The target was a transcriptional regulator of the Lrp/AsnC family. Its binding site ran from a helix through a short loop to the edge of a beta sheet. All structures and binding effects described here were computed, and none was measured.

Target sequence: MPVAFVLIEVEAGKIPDVVKKLSDIDEVVEVYSVAGPYDVVAKVQVEDYETFGQVIPEKVGKISGIGRTLTLVAFKFRRSS

Starting nanobody (VHH): EVQLVESGGGVVQPGGSLRLSCAASGFDIGKTNMYWYRQAAGIERELIASISRENIIKYVDSVKGRFTISRDNSENTMYLQMNSLRAEDTGLYYCAAKEIISDYIMMQYWGQGTLVTVSS

Folding the sequences together gives this model.
């Protein structure tokens, strides 16, 4: 299943709310609060690459309390098991 | 520690029924979003049913009307009632749960899976 990491700026005091809203998106499978230029990283897992366009701008991008985002689409590698 | 253990899989004839269970430990299922996935041979794992912490239930079209997701918070167990089973329902069935840890981290946990075989 294709994976992307979405780096998310979050308004001060809004991280718990954003984490909860991200958890309600079926395709979001992990969320971390992080140090650095972004505040949250979300791991998005979808059935095919075209589905990223339905999830990231339409579900993640509509969350109240977020600012800029940066999407890193992971290369697909062969799994050993 | 978070654990999910599926049970209830087996061999059944077309048109038959099975009830899968997903017993959870280490967290309260009533406060999580929970999911059933299945994986047929040679196919990517697919989401087939979900129940949110607010009890909003969703199904994929291929199982709608035949499968019913539910949970019993007092037993900390989620169920999948599967009716009118077809050969295409054969596969390994997984439960999954999303847990929010300390308001800042969300993790999805997986069970080991239970095998469902629909054959005559």
């Amino acid at each position: 299943m294709p994976v992307a990491f979405v780096l998310i700026e979050v308004e001060a005091g809004k991280i718990p709310d954003v984490v909860k809203k991200l958890s309600d998106i079926d395709e979001v499978v992990e969320v971390y609060s992080v140090a650095g230029p972004y505040d949250v990283v979300a791991k998005v897992q979808v059935e095919d690459y075209e589905t990223f366009g339905q999830v990231i701008p339409e579900k993640v991008g509509k969350i109240s309390g977020i600012g800029r985002t940066l999407t890193l689409v992971a290369f697909k590698f062969r799994r050993s098991s | 520690e978070v654990q999910l253990v599926e049970s209830g899989g087996g061999v059944v004839q077309p048109g038959g029924s099975l009830r899968l269970s997903c017993a959870a430990s280490g967290f309260d299922i009533g406060k999580t979003n929970m999911y059933w996935y299945r994986q047929a041979a040679g196919i990517e794992r697919e989401l087939i049913a979900s129940i949110s912490r607010e009890n909003i239930i969703k199904y994929v079209d291929s199982v709608k009307g035949r499968f019913t997701i539910s949970r019993d918070n007092s037993e900390n167990t989620m169920y999948l009632q599967m009716n009118s089973l077809r050969a295409e329902d054969t596969g390994l069935y997984y439960c999954a749960a999303k847990e929010i840890i300390s308001d800042y981290i969300m993790m999805q946990y997986w069970g080991q899976g239970t095998l469902v075989t629909v054959s005559s």

Residues were numbered sequentially along each chain, not by an antibody scheme. The binder's CDR3 lay along the target strand from Val29 to Ser33 and reached the neighboring helix, while CDR1 and CDR2 faced the target's Ser23, Asp24 and Asp26. Each round mutated the best design so far, called the template, and was compared with it.

Round 1 introduced Tyr35His/Lys98Val, and predicted affinity fell sharply. In CDR3, Lys98 had hydrogen-bonded to the target backbone at Ser23, Ile25, Asp26 and Val28, while Tyr35 in CDR1 had rested against target Asp26. The mutant could not be placed reliably. Valine cannot make the lysine's bonds, a likely cause, though the histidine may have contributed.

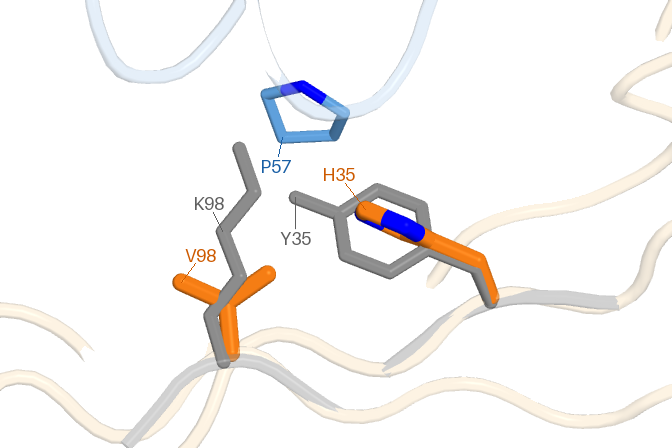
Lys98Val/Tyr35His with target Pro57, the old binder laid onto the new pose; old side chains are gray, new ones orange and target residues blue. In every panel, a dashed line is a polar contact in that particular model; some don't hold up in repeat predictions, and the text doesn't count them.

In round 2, Lys58Arg/Ile105Glu/Met107Asn/Gln108Val had a negative predicted effect. Arg58 kept the salt bridge to target Asp26, and Val108 kept the backbone bond to target Val29. Asn107 traded packing against the target's Glu30 and Tyr32 for a hydrogen bond to that tyrosine, which Glu105 also touched. Placing two polar groups against the aromatic ring, one of them charged, may have been costly.

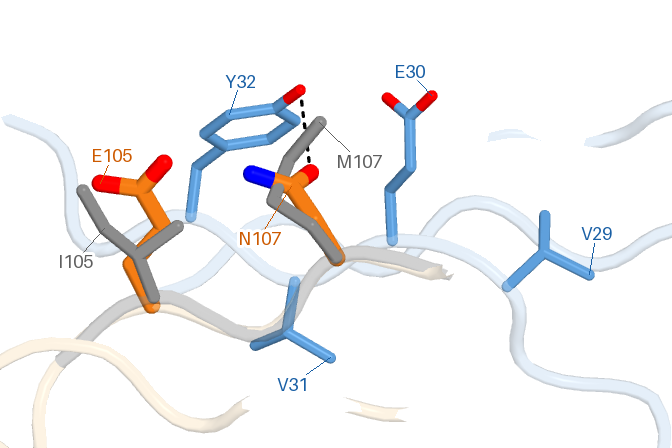
Met107Asn and Ile105Glu beside the target strand from Val29 to Tyr32.

Predicted affinity fell in round 3 with Ile100Val/Asp103Asn, both in CDR3. Ile100 had packed against Lys20 and Ser23 of the target helix, whereas the shorter valine only grazed Val19 and Ser23. Asn103 still met target Pro16, so looser packing at position 100 seemed the likelier cause.

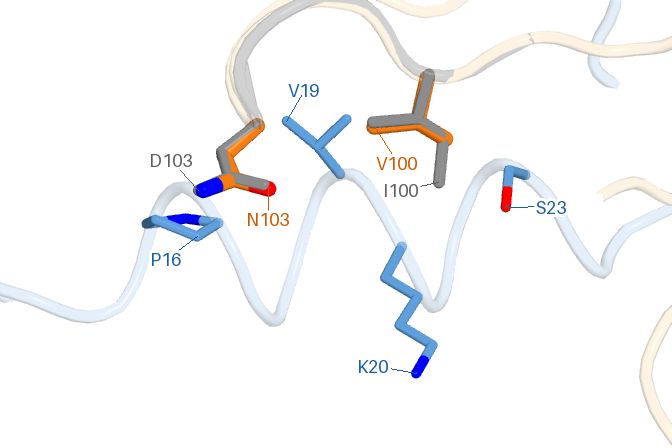
Asp103Asn and Ile100Val with target Pro16, Val19, Lys20 and Ser23.

Round 4 brought Asp103Gly/Ile105Val, and predicted affinity rose, making this the template. Val105 lay against target Tyr32 as isoleucine had. Gly103 gave up the aspartate's packing on target Pro16 and merely brushed that end of the helix. No added packing explained the gain, although removing a charge from a nonpolar surface may have helped.

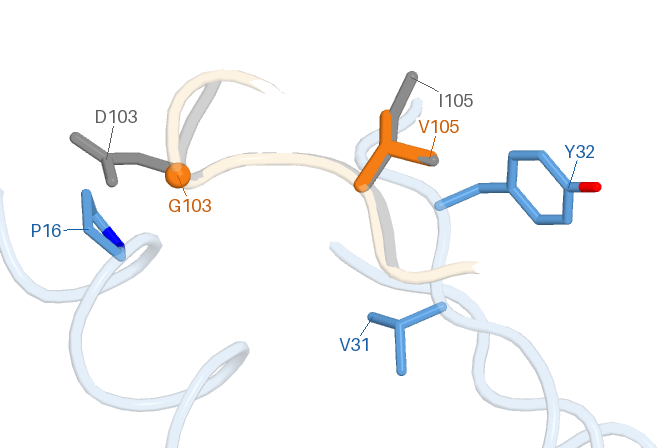
Ile105Val and Asp103Gly with target Pro16, Val31 and Tyr32.

For Tyr35Gly/Tyr104Ser in round 5, the predicted effect was strongly negative. Tyr104 had covered the target's Ile15, Pro16 and Ser33, and serine retained only a backbone bond to Ser33. Gly35 lost the light contact that tyrosine had made with target Ser23 and Asp26. Removing both rings probably left too much surface uncovered.

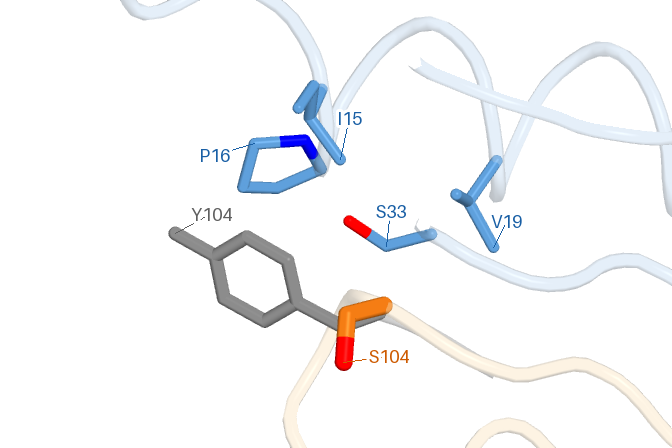
Tyr104Ser with target Ile15, Pro16, Val19 and Ser33.

Gly103Ala/Tyr104Leu lowered predicted affinity in round 6. Ala103 gained packing against target Pro16. Leu104 preserved the hydrogen bonds to target Ser33 but lost the ring's packing there and on Ile15 and Pro16. This suggested that the patch needed an aromatic shape as well as a hydrophobic surface.

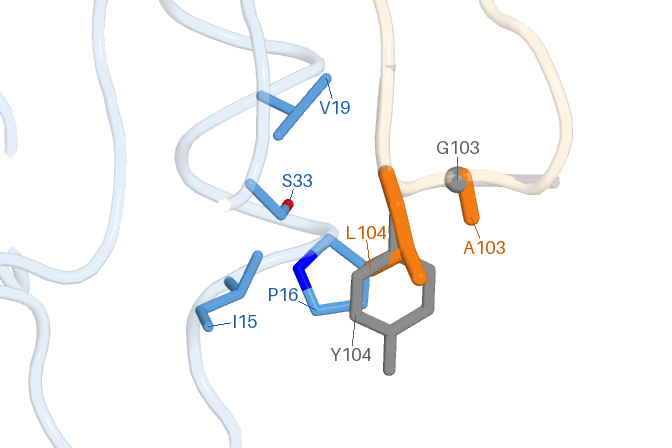
Tyr104Leu and Gly103Ala with target Ile15, Pro16, Val19 and Ser33.

Round 7 combined Asn33Asp/Arg53Lys/Gly103Asp/Met106Ile, and predicted affinity fell steeply, with no dependable binding pose. The binder's Asn33 and Arg53 had both bonded to target Ser23 and Asp24, and Met106 had nestled between Ser23 and the stretch from Val28 to Val31. Repulsion between Asp33 and target Asp24, or a poor fit of the branched isoleucine, could have been responsible.

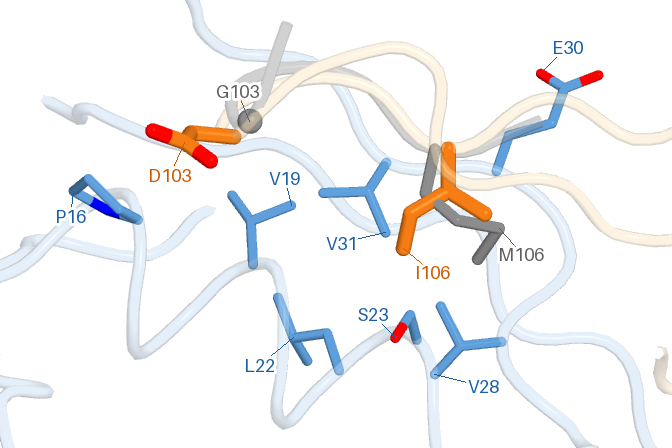
Met106Ile and Gly103Asp with target residues including Pro16, Ser23, Val28 and Val31.

In round 8, Met34Ser/Asn55Gly/Gly103Asp/Met107Lys left predicted affinity essentially unchanged, and the template was retained. Positions 34 and 55 had no lasting target contact before or after. Asp103 again met target Pro16, while Lys107 kept packing on target Tyr32 but not Glu30. Positions 103 and 107 thus appeared to tolerate charge, unless opposing effects had cancelled.

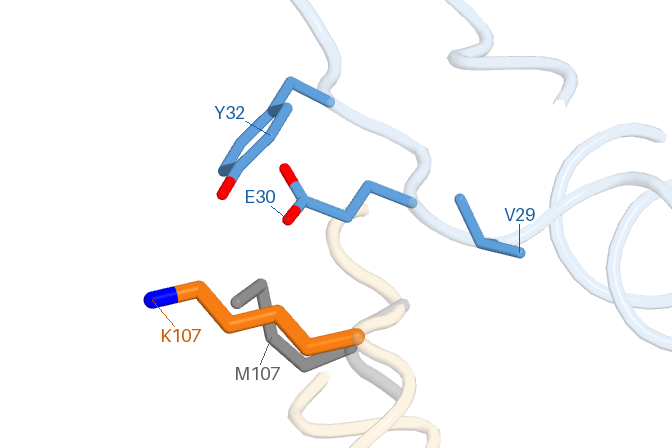
Met107Lys with target Val29, Glu30 and Tyr32.

Asn33Tyr/Tyr35Lys, in round 9, had a large negative predicted effect. The binder's Asn33 had hydrogen-bonded to target Asp24 and the Ser23 backbone. Tyrosine instead leaned on Asp24 and bonded to Asp26, whose backbone Lys35 also reached. These new CDR1 bonds apparently did not make up for the original fit.

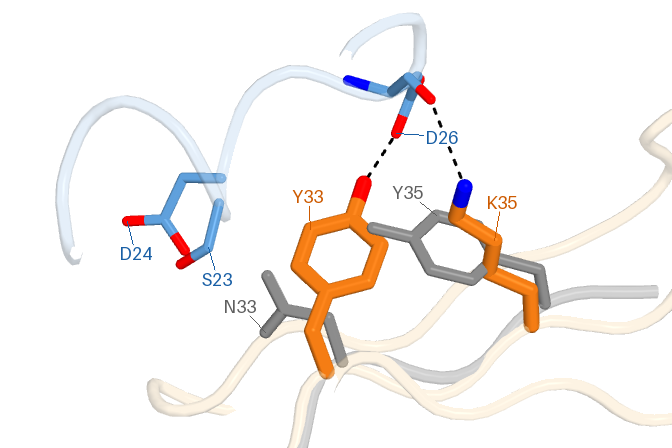
Asn33Tyr and Tyr35Lys with target Ser23, Asp24 and Asp26.

Round 10 tested Tyr104Asn/Val105Tyr, and predicted affinity fell far below the template's. Asn104 held a backbone bond to target Ser33 but no longer covered Ile15 and Pro16. Tyr105 simply packed on target Tyr32, as valine had. A ring one position along seemed unable to substitute, consistent with neighboring side chains in a strand pointing opposite ways.

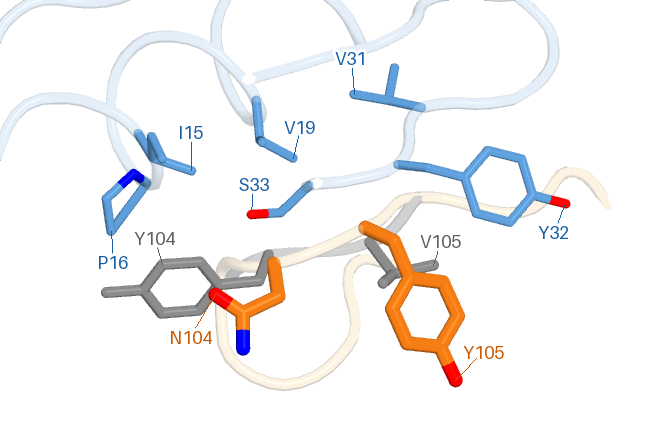
Tyr104Asn and Val105Tyr with target residues including Ile15, Pro16, Tyr32 and Ser33.

The predicted effect of Glu54Asp/Ile56Thr/Gly103Pro/Met107Ile in round 11 was positive, and all four were carried forward. In CDR2, shortening Glu54 withdrew a negative charge from near target Asp24, while position 56 stayed out of contact. Pro103 packed against target Pro16 and may have stiffened CDR3. Ile107 touched the target strand only lightly, and the unchanged Tyr35 gained packing and a hydrogen bond with target Asp26. No single mutation could be credited.

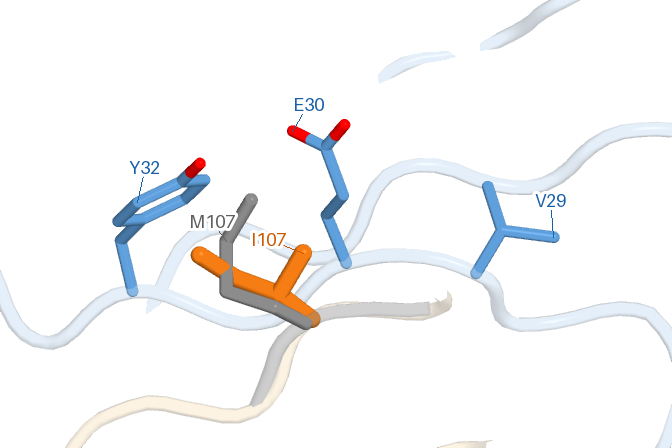
Met107Ile with target Val29, Glu30 and Tyr32.

With Lys98Met/Ile100Ser/Met106Tyr/Ile107Lys in round 12, predicted affinity fell heavily, and the binder's placement became uncertain. Methionine lacks the amino group with which Lys98 had gripped the target backbone. Serine offers little of the surface that Ile100 had laid against the helix, and tyrosine is bulkier than Met106. Any of these could have unseated CDR3.

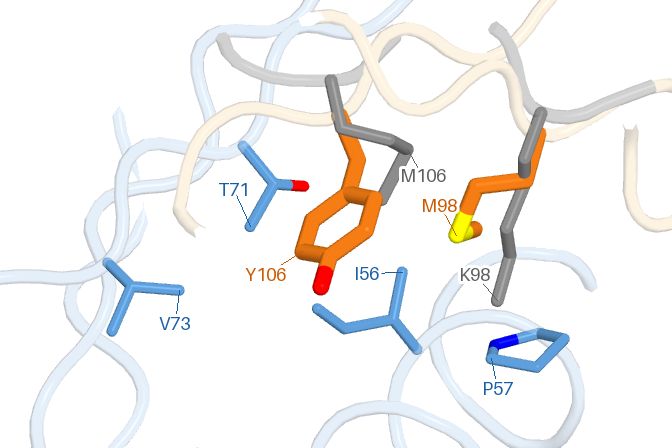
Met106Tyr and Lys98Met with target Ile56, Pro57, Thr71 and Val73, the old binder laid onto the new pose.

Round 13 made Lys98Arg/Tyr104Phe, with a strongly negative predicted effect. Although both mutations were conservative, no trustworthy pose emerged. Phenylalanine retains the ring that had covered target Ile15 and Pro16, so suspicion fell more on arginine's broad head in the loop where lysine had fitted. A role for the lost tyrosine hydroxyl remained possible.

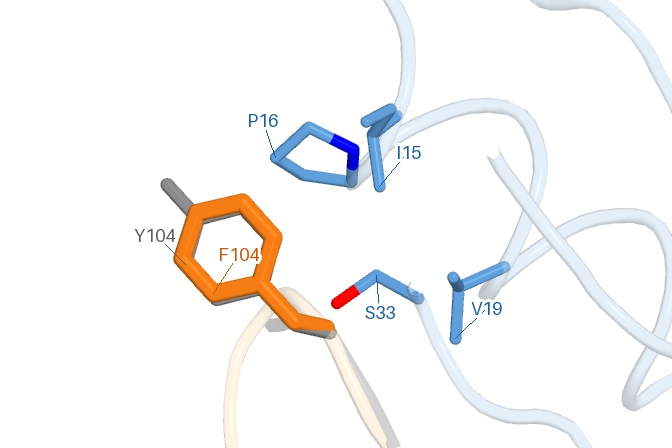
Tyr104Phe with target Ile15, Pro16, Val19 and Ser33.

Tyr35Ile/Arg53Leu/Pro103Met/Met106Val caused a large fall in predicted affinity in round 14, and the complex could not be modelled with confidence. Nonpolar replacements could supply neither Tyr35's hydrogen bond to target Asp26 nor Arg53's salt bridge to target Asp24. Valine also lacked Met106's reach between helix and strand, so several losses probably added up.

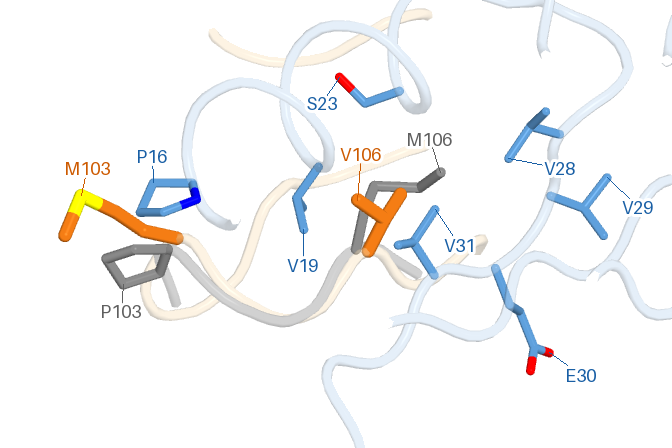
Met106Val and Pro103Met with target residues including Pro16, Ser23, Val28 and Val31.

In round 15, Asn33Lys/Met106Tyr sent predicted affinity sharply down, leaving no reliable pose. A rigid ring may not have fitted where the flexible methionine had lain against target Val28 and Val31. Lysine, despite complementing the charge of target Asp24, may have been too long to reproduce the asparagine's bonds.

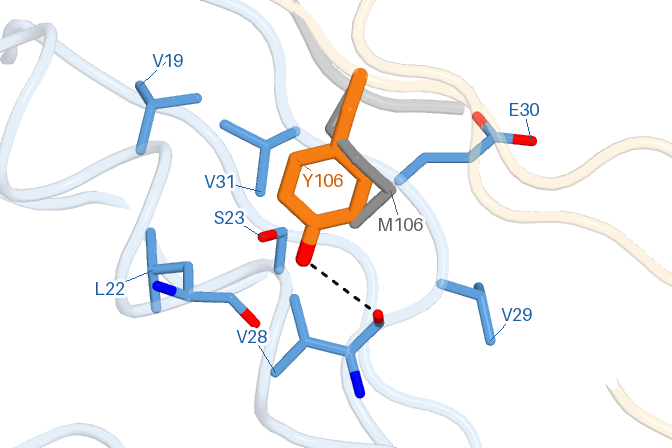
Met106Tyr with target residues including Val19, Leu22, Ser23, Val28 and Val31.

Round 16 introduced Thr32Ser/Met34Ala in CDR1; predicted affinity rose, and the mutant became the template. Neither position made a steady target contact before or after. Elsewhere, Ile107 settled against target Tyr32, and Arg53 lost a hydrogen bond to the backbone of target Lys20. The contacts did not clearly explain the gain, which may have come indirectly through loop shape.

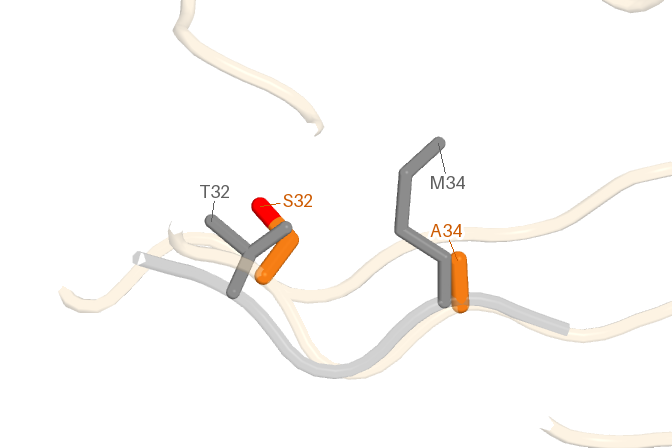
Thr32Ser and Met34Ala, with no target residue close enough to be drawn.

For Lys58Gly/Lys98Arg in round 17, the predicted effect was large and negative. Gly58 lost the salt bridge to target Asp26, and the binder's Leu47 and Ile107 lost their packing on Asp26 and Tyr32 of the target, respectively. Arg98 did hydrogen-bond to the target loop's backbone here. The missing bridge was a plausible cause, though arginine at 98 had also accompanied the predicted fall in round 13.

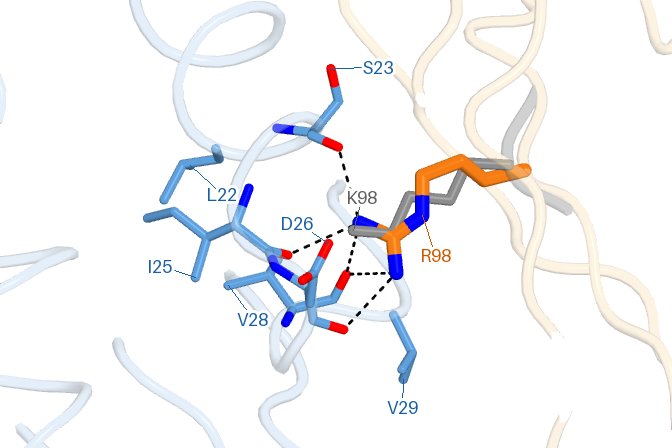
Lys98Arg with target residues including Ser23, Ile25, Asp26 and Val28.

Round 18 tested Tyr35Lys/Lys58Asn, and predicted affinity fell greatly. Both positions had held target Asp26. Lys35 replaced the tyrosine's packing and hydrogen bond with a bond to that residue's backbone, while Asn58 lost the salt bridge. Framework Glu44 also released target Met1 and Lys76. A positive charge at 35 apparently could not stand in for one at 58.

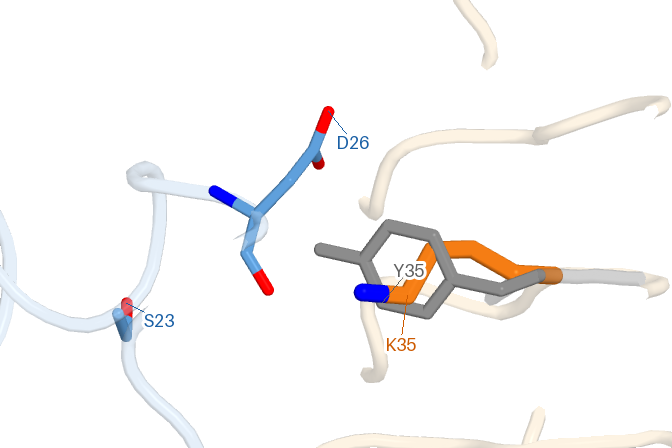
Tyr35Lys with target Ser23 and Asp26.

The best design was the template from round 16, which differed from the start by Thr32Ser/Met34Ala/Glu54Asp/Ile56Thr/Asp103Pro/Ile105Val/Met107Ile. Its predicted affinity was far higher than the starting nanobody's, and its interface was modelled with confidence.

Final sequence: EVQLVESGGGVVQPGGSLRLSCAASGFDIGKSNAYWYRQAAGIERELIASISRDNTIKYVDSVKGRFTISRDNSENTMYLQMNSLRAEDTGLYYCAAKEIISPYVMIQYWGQGTLVTVSS

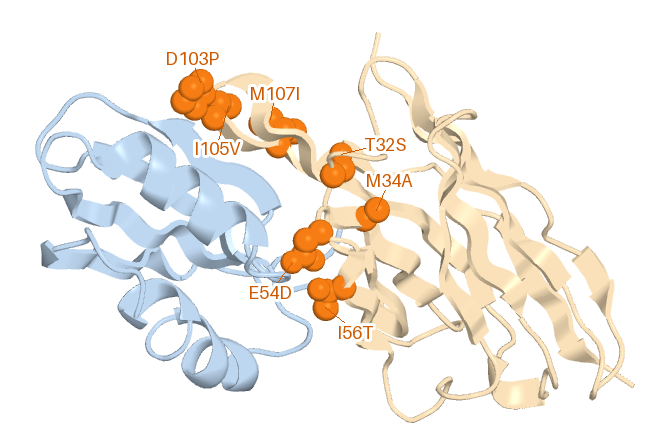
The whole final complex, with the target pale blue, the binder pale orange and side chains that differ from the start as orange spheres.

Overall, the predictions favored a CDR3 that paired its backbone with the target's Ser33, Val31 and Val29 through binder positions 104, 106 and 108. Its preferred side chains were tyrosine at 104 over target Ile15 and Pro16, flexible methionine at 106 between helix and strand, isoleucine at 100 against the helix, and lysine at 98 donating hydrogen bonds to the loop backbone. Around the target's acidic residues, they favored donors and positive charges: binder Asn33 and Arg53 for Asp24, and binder Tyr35 and Lys58 for Asp26.

Predicted gains came from the margins of this core, in combinations that included proline at 103, compact nonpolar residues at 105 and 107, and smaller side chains at binder positions 32, 34, 54 and 56. Because mutations always came in groups, each individual preference remained an inference. The predictions argued against replacing Lys98 or Asn33, removing the ring at 104, putting branched or aromatic residues at 106, and stripping the target's Asp24 or Asp26 of their partners.